The target is an HPt domain-containing protein from Vibrio, and the sequence here may be just one domain of it. HPt domains typically relay phosphoryl groups in bacterial signalling.

Target sequence: MYEIDESVFLLVTGTSYQSELGIRFRQIAVRTLRQISDGLVQDKESNKELAHKIKGIALSFGANEIARICLKLEQYDAVIRAHLGKEILSNISNALICLIDV

The binder is a nanobody, starting from: QLQLVETGGGLVKPGGSLRLSCVVSGFTSSNYLLAWVRQAPGKELEWVSSILIDENERYYEDSVKGRFTISTDNAKNTLYLQMSSLKPEDTAVYYCARRKLLFSGPQKTHWGQGTQVTVSS

This is the structural model for those sequences.
């Protein structure tokens, strides 16, 4: 269901998805997504802040559907129950990890 | 305003060396990719080298590995490309570029104006 766009990745980074730099960038993104998952457990950042961070990663990989979900979570933060927002963030973060992990 | 200014280009014989410099305003250590990109006459842009600032990790196009070295001097807000064993095929305009990684805003690369490198006997 969710997809990445390797042509967006090439445009953003100037290098291919399978290059040494491309692999390293994907590793950094996965590490960041895992830190976001830790932040969800520790309650140190709002769902709005975490959605914003996931959106930035998703845009770098052309994961447009994930980015759109993150935008909605930012826009409707005040009306979404916190536990539902956390569950959605965890699901899309894990989905994005699965798409980009080496 | 963010500006990147390249210097150090010139005419050099095959086998020679040059050092390119790029002064980058707002040179901070957070989530930046810095790169050198070149364009030979009549050809497309070709990525040459990148550095991941936070990781202090360097990457090179295969054709320049072992001949080119990318580095930074944070005190001077400067990106360098040390070029050695230069070949006629390295003739190009060399640009430096900066991009913030994992940024939620518009995906924008900032470019310098370029410096000409000519390798000719």
């Amino acid at each position: 269901m969710y997809e990445i766009d390797e042509s967006v990745f090439l445009l953003v980074t100037g290098t291919s998805y399978q290059s040494e730099l491309g692999i390293r960038f994907r590793q950094i993104a996965v590490r960041t997504l895992r830190q976001i998952s830790d932040g969800l457990v520790q309650d140190k950042e709002s769902n709005k802040e975490l959605a914003h961070k996931i959106k930035g990663i998703a845009l770098s990989f052309g994961a447009n559907e994930i980015a759109r979900i993150c935008l909605k979570l930012e826009q409707y933060d005040a009306v979404i129950r916190a536990h539902l927002g956390k569950e959605i963030l965890s699901n899309i973060s894990n989905a994005l990890i699965c798409l980009i992990d080496v | 305003q963010l500006q990147l200014v390249e210097t150090g280009g010139g005419l050099v014989k095959p086998g020679g060396s040059l050092r390119l410099s790029c002064v980058v305003s707002g040179f901070t250590s957070s989530n930046y990719l810095l790169a050198w990109v070149r364009q030979a006459p009549g050809k497309e842009l070709e990525w040459v080298s990148s550095i991941l600032i936070d990781e202090n990790e360097r990457y090179y196009e295969d054709s320049v590995k072992g001949r080119f070295t990318i580095s930074t001097d944070n005190a001077k807000n400067t990106l360098y490309l040390q070029m050695s064993s230069l070949k006629p095929e390295d003739t190009a305009v060399y640009y430096c570029a900066r991009r913030k990684l994992l940024f939620s805003g518009p995906q924008k690369t900032h470019w310098g104006q370029g410096t000409q490198v000519t390798v000719s006997s």

The site on the target takes in helical residues from S7 to T13, E20 to A29 and H52 to F61, along with loop residues G14, T15, S16 and S19. Numbering runs sequentially along each chain, not by an antibody scheme.

Every effect is judged from a predicted interface, so structures and outcomes alike are computed, not measured. Each round makes several swaps in the binding loops (CDR1, CDR2 and CDR3) of the baseline, the best binder so far. The first baseline is the starting nanobody, which has no reliable placement on the target.

What happens with S to F at position 50, Y to V at position 59 and S to H at position 104? Predicted affinity falls. CDR2 gains one aromatic ring and loses another, while CDR3 gains an imidazole. Neither version docks convincingly, so contacts cannot explain the result, and the baseline stays.

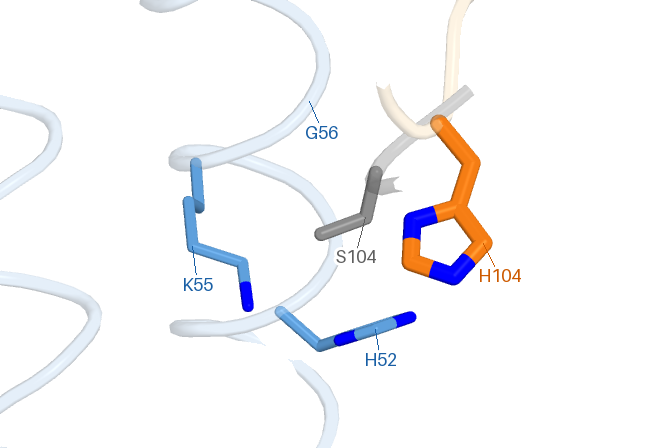
S to H at position 104, with the old side chain gray, the new one orange and target H52, K55 and G56 blue. Dashes in these pictures mark polar contacts in a single prediction; the text counts only contacts that most of the models share.

How about S to M at position 50, E to Y at position 57, L to I at position 101 and S to V at position 104? The modelled interaction gets weaker. The loops become more hydrophobic overall, yet no definite binding arrangement emerges, and the swaps are dropped.

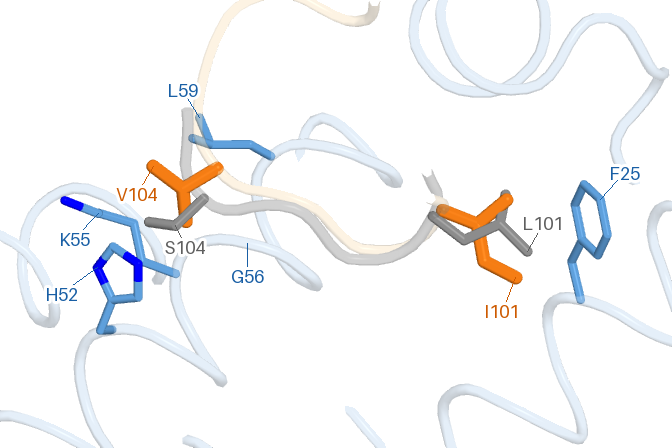
S to V at position 104 and L to I at position 101, with target F25, H52, K55, G56 and L59.

Suppose we take E to M at position 55, G to Y at position 105 and Q to T at position 107? This set is predicted to diminish binding. It removes a negative charge and replaces a flexible glycine with a large ring, but the binder's placement remains uncertain.

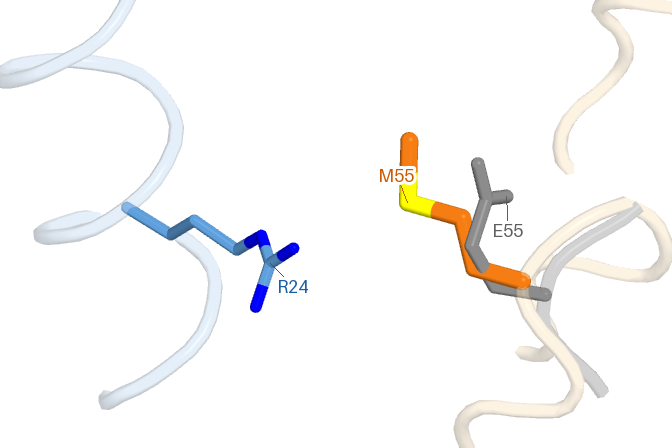
E to M at position 55 with target R24, the old binder laid onto the new pose.

What comes of E to M at position 55, Y to I at position 59, L to N at position 102 and S to Y at position 104? Predicted affinity falls below the baseline's. CDR2 turns more aliphatic, and CDR3 gains an amide and a ring. There are no dependable contacts to interpret.

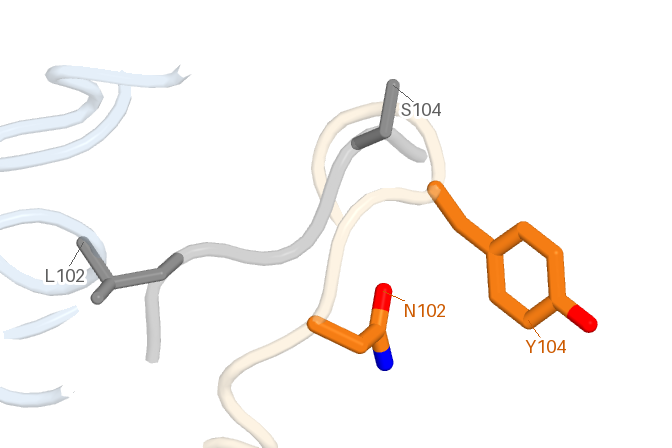
L to N at position 102 and S to Y at position 104, the old binder laid onto the new pose, with no target residue close enough to draw.

Where do E to W at position 55, S to T at position 104 and G to F at position 105 lead? To a weaker modelled interaction. Aromatic rings can bury plenty of surface when they meet a matching hollow, but these do not settle the binder anywhere.

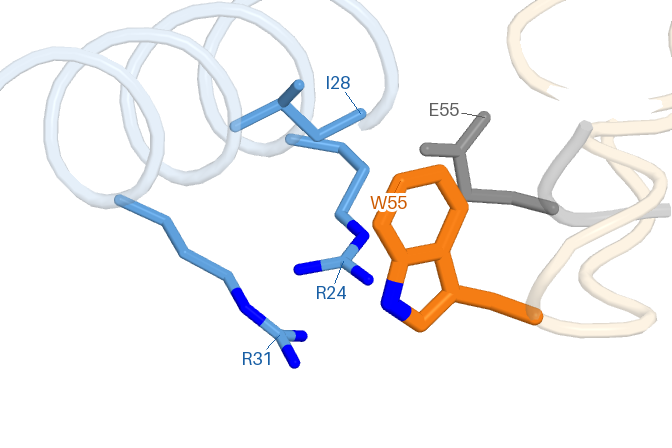
E to W at position 55, with target R24, I28 and R31.

And E to Q at position 55 with Q to D at position 107? The pair is predicted to diminish binding. In effect, a negative charge moves from CDR2 to CDR3, with no trustworthy complex to show why that matters. The starting nanobody is still the baseline.

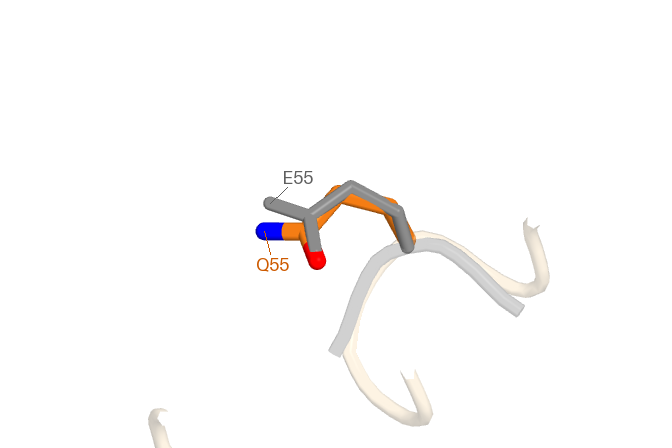
E to Q at position 55, the old binder laid onto the new pose, with no target residue near enough to show.

What do you expect from L to V at position 33, R to A at position 99, K to P at position 100 and G to D at position 105? Predicted affinity rises, and the binder now takes a well-defined position. Its V33 rests against target F25, its A99 sits on target T13, and its P100 grazes target V12. Binder D105 has no consistent partner.

Removing two long, positive side chains may let CDR3 approach this uncharged stretch of the target, and proline may stiffen the loop. No single swap can take the credit, and all four enter the new baseline.

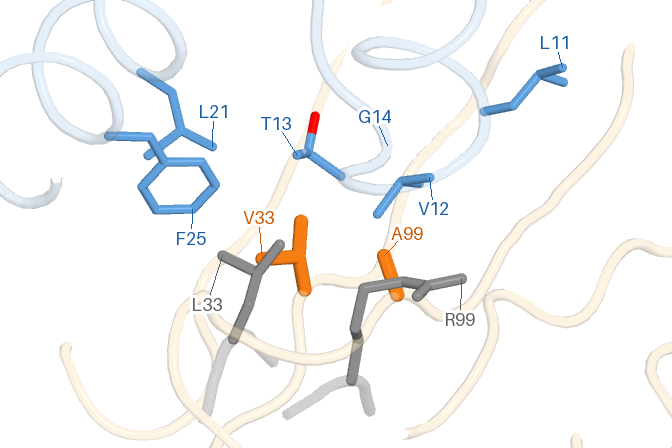
L to V at position 33 and R to A at position 99, with target L11 through G14, L21 and F25.

How does the binder fare with A to H at position 99 and T to F at position 109? The modelled interaction gets much weaker, and the defined placement is lost. In the baseline, binder A99 fits against target T13, while binder T109 lies on target V12 and hydrogen-bonds to the backbone of target L11 and V12. Two bulky rings probably crowd this close approach, and phenylalanine also lacks threonine's hydroxyl. Neither is kept.

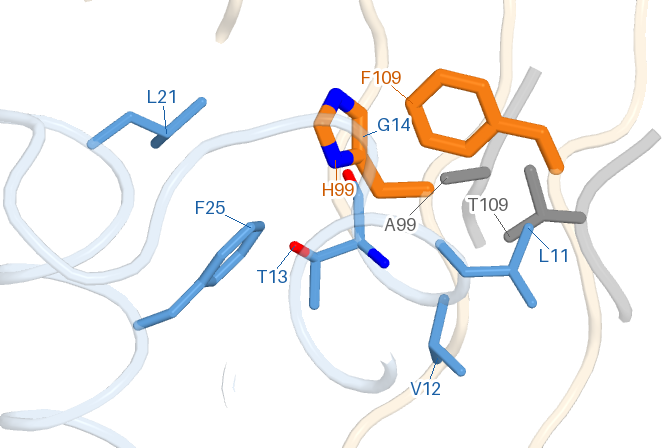
T to F at position 109 and A to H at position 99, with target L11 through G14, L21 and F25.

What about L to I at position 52, P to G at position 106 and K to R at position 108? Together they are predicted to boost binding. Binder I52 meets target L21 as the leucine did, keeping a hydrophobic pairing with different branching. Position 106 gives up a faint touch on target H52, and position 108 has no stable contact before or after.

Elsewhere, binder E55 gains a salt bridge to target R24, while binder V33 loosens from target F25. The new charge pair may explain the gain, though which swap brings it about is unclear. All three carry forward.

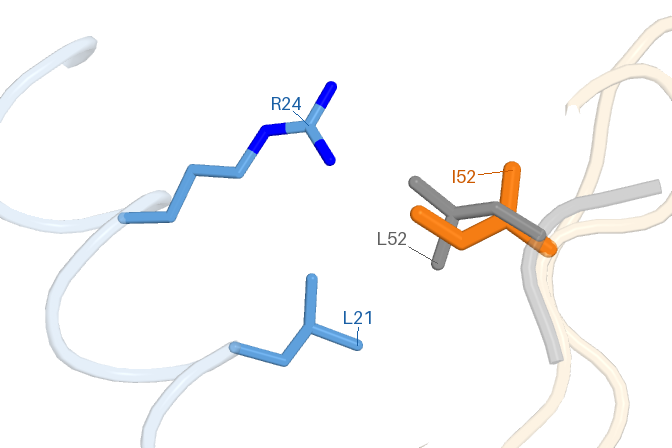
L to I at position 52, with target L21 and R24.

Which way do Q to E at position 107 and T to A at position 109 take us? Predicted affinity falls sharply, and the complex becomes uncertain. Binder Q107 has no regular contact to lose, whereas binder T109 nestles against target L11 and V12 and bonds to their backbone. Alanine offers less surface and no hydroxyl, making it the likelier cause, although the added charge could contribute. The baseline holds.

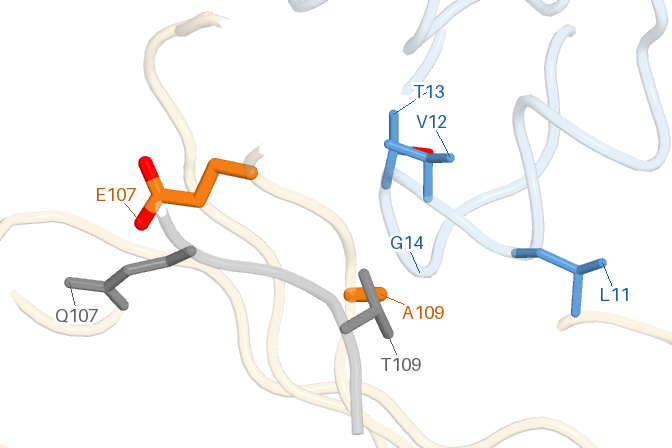
T to A at position 109 and Q to E at position 107, with target L11, V12, T13 and G14.

What follows from I to D at position 52, L to V at position 102 and F to T at position 103? The modelled interaction gets far weaker, with no credible docking, so the set is discarded. In the baseline all three meet nonpolar surface: binder I52 on target L21, binder L102 on target F25, and binder F103 on target I28, A29 and I57. A carboxylate is costly to bury against leucine, and threonine probably cannot cover what the phenyl ring does.

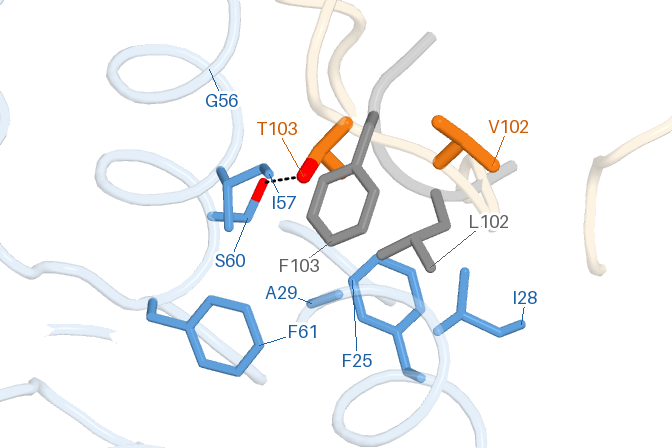
F to T at position 103 and L to V at position 102, with target residues including F25, I28, A29 and I57.

Suppose the swaps are V to I at position 33, S to T at position 50, Y to E at position 59 and L to F at position 101? They are predicted to diminish binding greatly, leave no clear pose and are not kept. Binder V33 and L101 only skim the target in the baseline. Binder S50, however, hydrogen-bonds to the backbone of target G14, and binder Y59 lies across target E20 and L21 while bonding to target R24. Glutamate would remove that ring and put like charges near each other at target E20, one plausible cause among several.

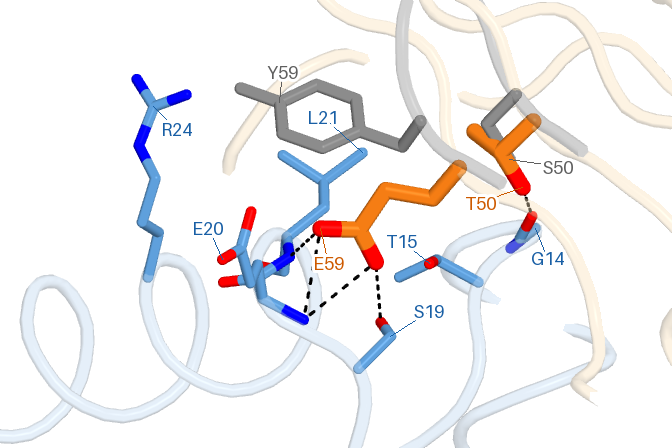
Y to E at position 59 and S to T at position 50, with target residues including G14, E20, L21 and R24.

What is the effect of E to T at position 55, A to G at position 99 and D to Y at position 105? Predicted affinity falls steeply, and the binder can no longer be placed reliably. Threonine cannot reproduce binder E55's salt bridge to target R24, and glycine lacks the methyl that binder A99 presents to target T13. Binder D105 only brushes target H52, though tyrosine would need more room. Any of these could matter, and the baseline is unchanged.

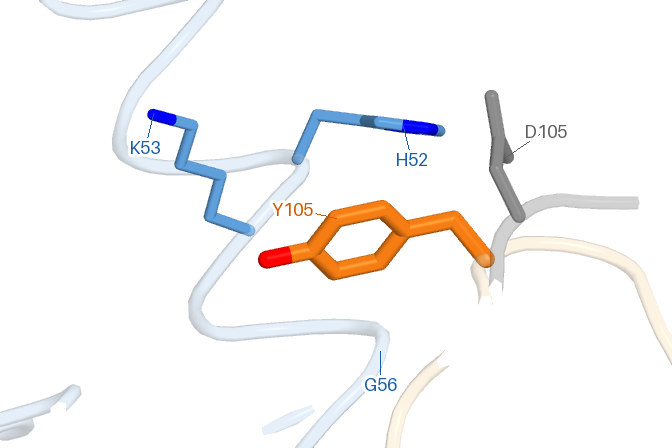
D to Y at position 105, with target H52, K53 and G56.

How do Y to W at position 59, F to V at position 103 and D to G at position 105 turn out? The modelled interaction gets much weaker and its geometry doubtful. Tryptophan keeps position 59 aromatic but may not preserve the hydrogen bond to target R24. Valine likely falls short of spanning target I28, A29 and I57 as binder F103 does, while position 105 has only its slight contact with target H52 at stake. None carries forward.

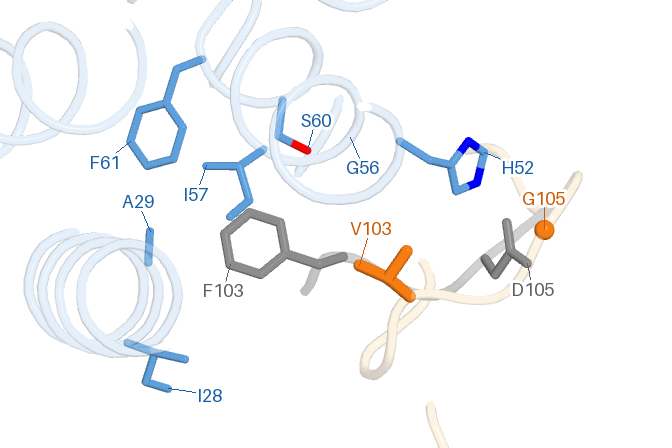
F to V at position 103 and D to G at position 105, the variant laid onto the earlier pose, with target residues including I28, A29, H52 and I57.

And V to P at position 33, S to K at position 50 and I to Y at position 52? Predicted affinity falls a long way, with no settled pose, and the baseline stands. Binder S50 sits close enough to bond to the backbone of target G14, so a long, charged lysine may not fit. Tyrosine may crowd the spot where binder I52 meets target L21, and proline could distort the backbone of CDR1.

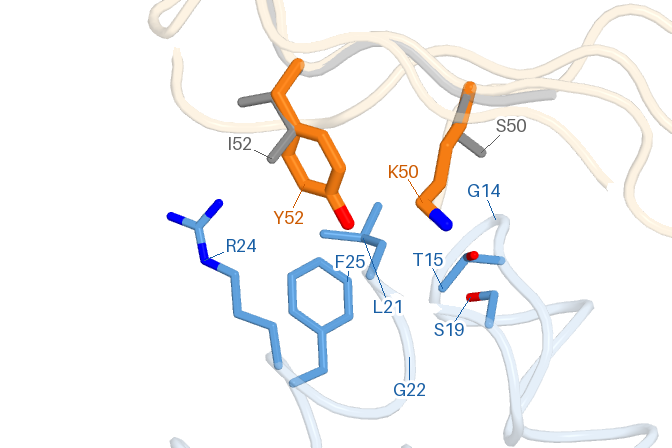
S to K at position 50 and I to Y at position 52, the variant laid onto the earlier pose, with target residues including G14, T15, L21 and R24.

What would you guess for E to K at position 57 and L to S at position 102? The pair is predicted to boost binding greatly and joins the baseline. The direct contacts do not explain this. Binder E57 has a salt bridge to target R24, whereas K57 finds no lasting partner, and binder L102 presses on target F25, which S102 hardly reaches.

The gains appear elsewhere. Binder V33 now fits against target L21 and F25, and binder framework residue L45 meets target L11, although binder T109 loses its hydrogen bond to that residue's backbone. Perhaps the swaps let the whole nanobody seat itself better on the hydrophobic surface.

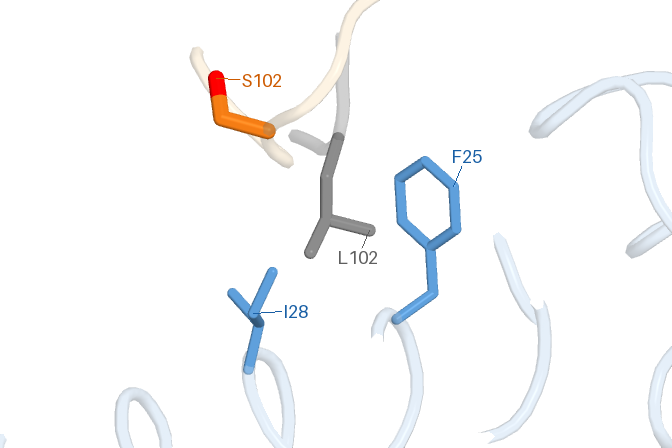
L to S at position 102, with target F25 and I28.

What happens with V to Y at position 33 and A to S at position 99? The modelled interaction gets far weaker, although the pose remains well defined. Binder Y33 keeps valine's contacts with target L21 and F25 and adds target G14. Both new residues hydrogen-bond to the backbone of target T13, replacing the simple packing of binder A99.

Meanwhile, binder A35 loses target G14, and binder W47 loses both its contact with target L10 and its bond to the backbone of target G14. The added bulk may lever these neighbours away, costing more than the new bonds return. Both swaps are dropped.

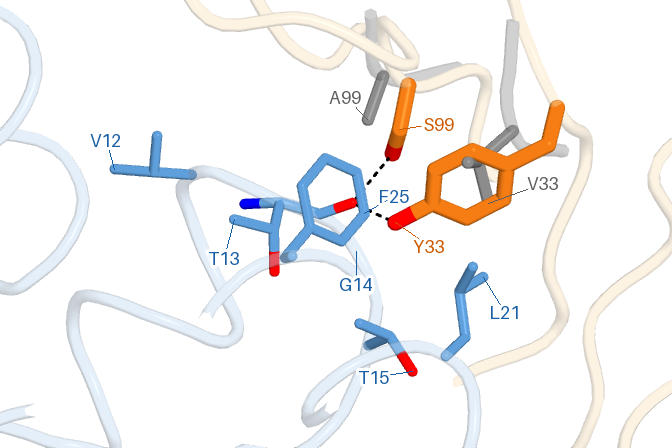
V to Y at position 33 and A to S at position 99, with target V12 through T15, L21 and F25.

Where do we land with E to Y at position 55, A to Q at position 99, P to L at position 100 and F to V at position 103? Predicted affinity falls heavily, and the docking becomes unreliable. Tyrosine cannot form the salt bridge to target R24, glutamine may be too long beside target T13, and leucine replaces a rigid proline that lightly touches target V12 and F25. Valine also seems too small to replace binder F103, which in this baseline reaches target F25, I28, A29, I57, S60 and F61.

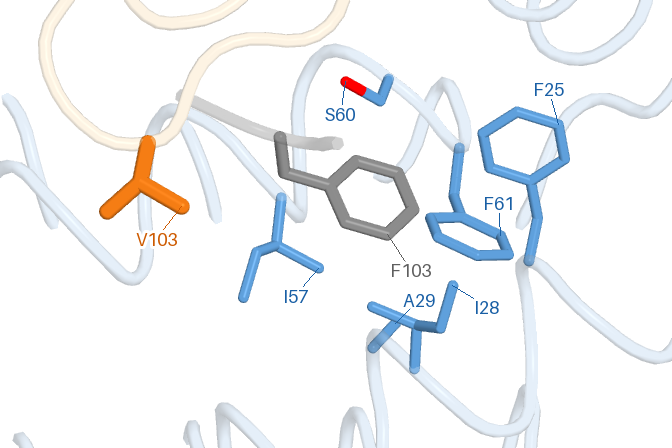
F to V at position 103, the variant laid onto the earlier pose, with target F25, I28, A29, I57, S60 and F61.

The best design overall is the baseline from round sixteen, with predicted affinity far above the start. It carries V33, A99, P100 and D105 from round seven, I52, G106 and R108 from round nine, and K57 and S102 from round sixteen.

Its sequence is: QLQLVETGGGLVKPGGSLRLSCVVSGFTSSNYVLAWVRQAPGKELEWVSSIIIDENKRYYEDSVKGRFTISTDNAKNTLYLQMSSLKPEDTAVYYCARAPLSFSDGQRTHWGQGTQVTVSS

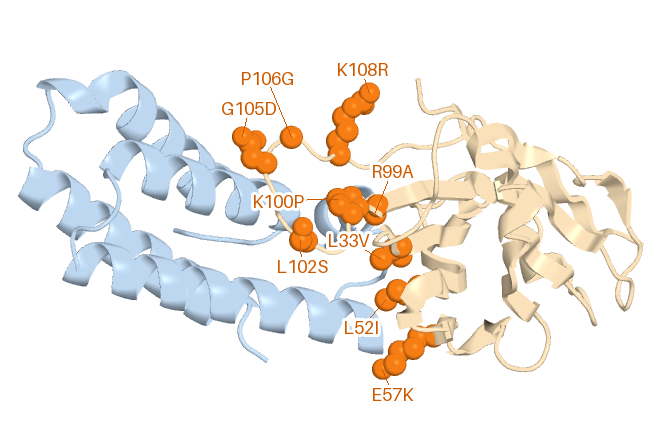
The whole final complex, with the target pale blue, the binder pale orange and side chains that differ from the start as orange spheres.

So what does this target want? Along target L10 to G14, the predictions favor small side chains and hydrogen bonds to the backbone: binder A35 and S50 at target G14, binder A99 at target T13, and binder T109 at target V12. The binder's unchanged framework adds hydrophobic cover, with V37 and W47 on target L10, and its L45 and W111 on target L11. Both tryptophans also bond to the target's backbone.

On the neighbouring helices, the predictions favor compact aliphatic residues, binder V33 and I52, against target L21, and the ring of binder F103 in the patch around target F25, I28 and I57. Binder Y59 covers target E20 and L21, while the binder's acidic E55 and D105 pair with target R24 and H52 respectively. Neither a salt bridge from binder position 57 nor a large hydrophobe at 102 appears necessary.

Because the swaps come in groups, the cautions are inferences. The predictions favor binders that avoid shrinking F103, replacing A99 or T109 with something larger or smaller, placing charge at positions 50, 52 or 59, or adding bulk at position 33 at the expense of the framework's contacts.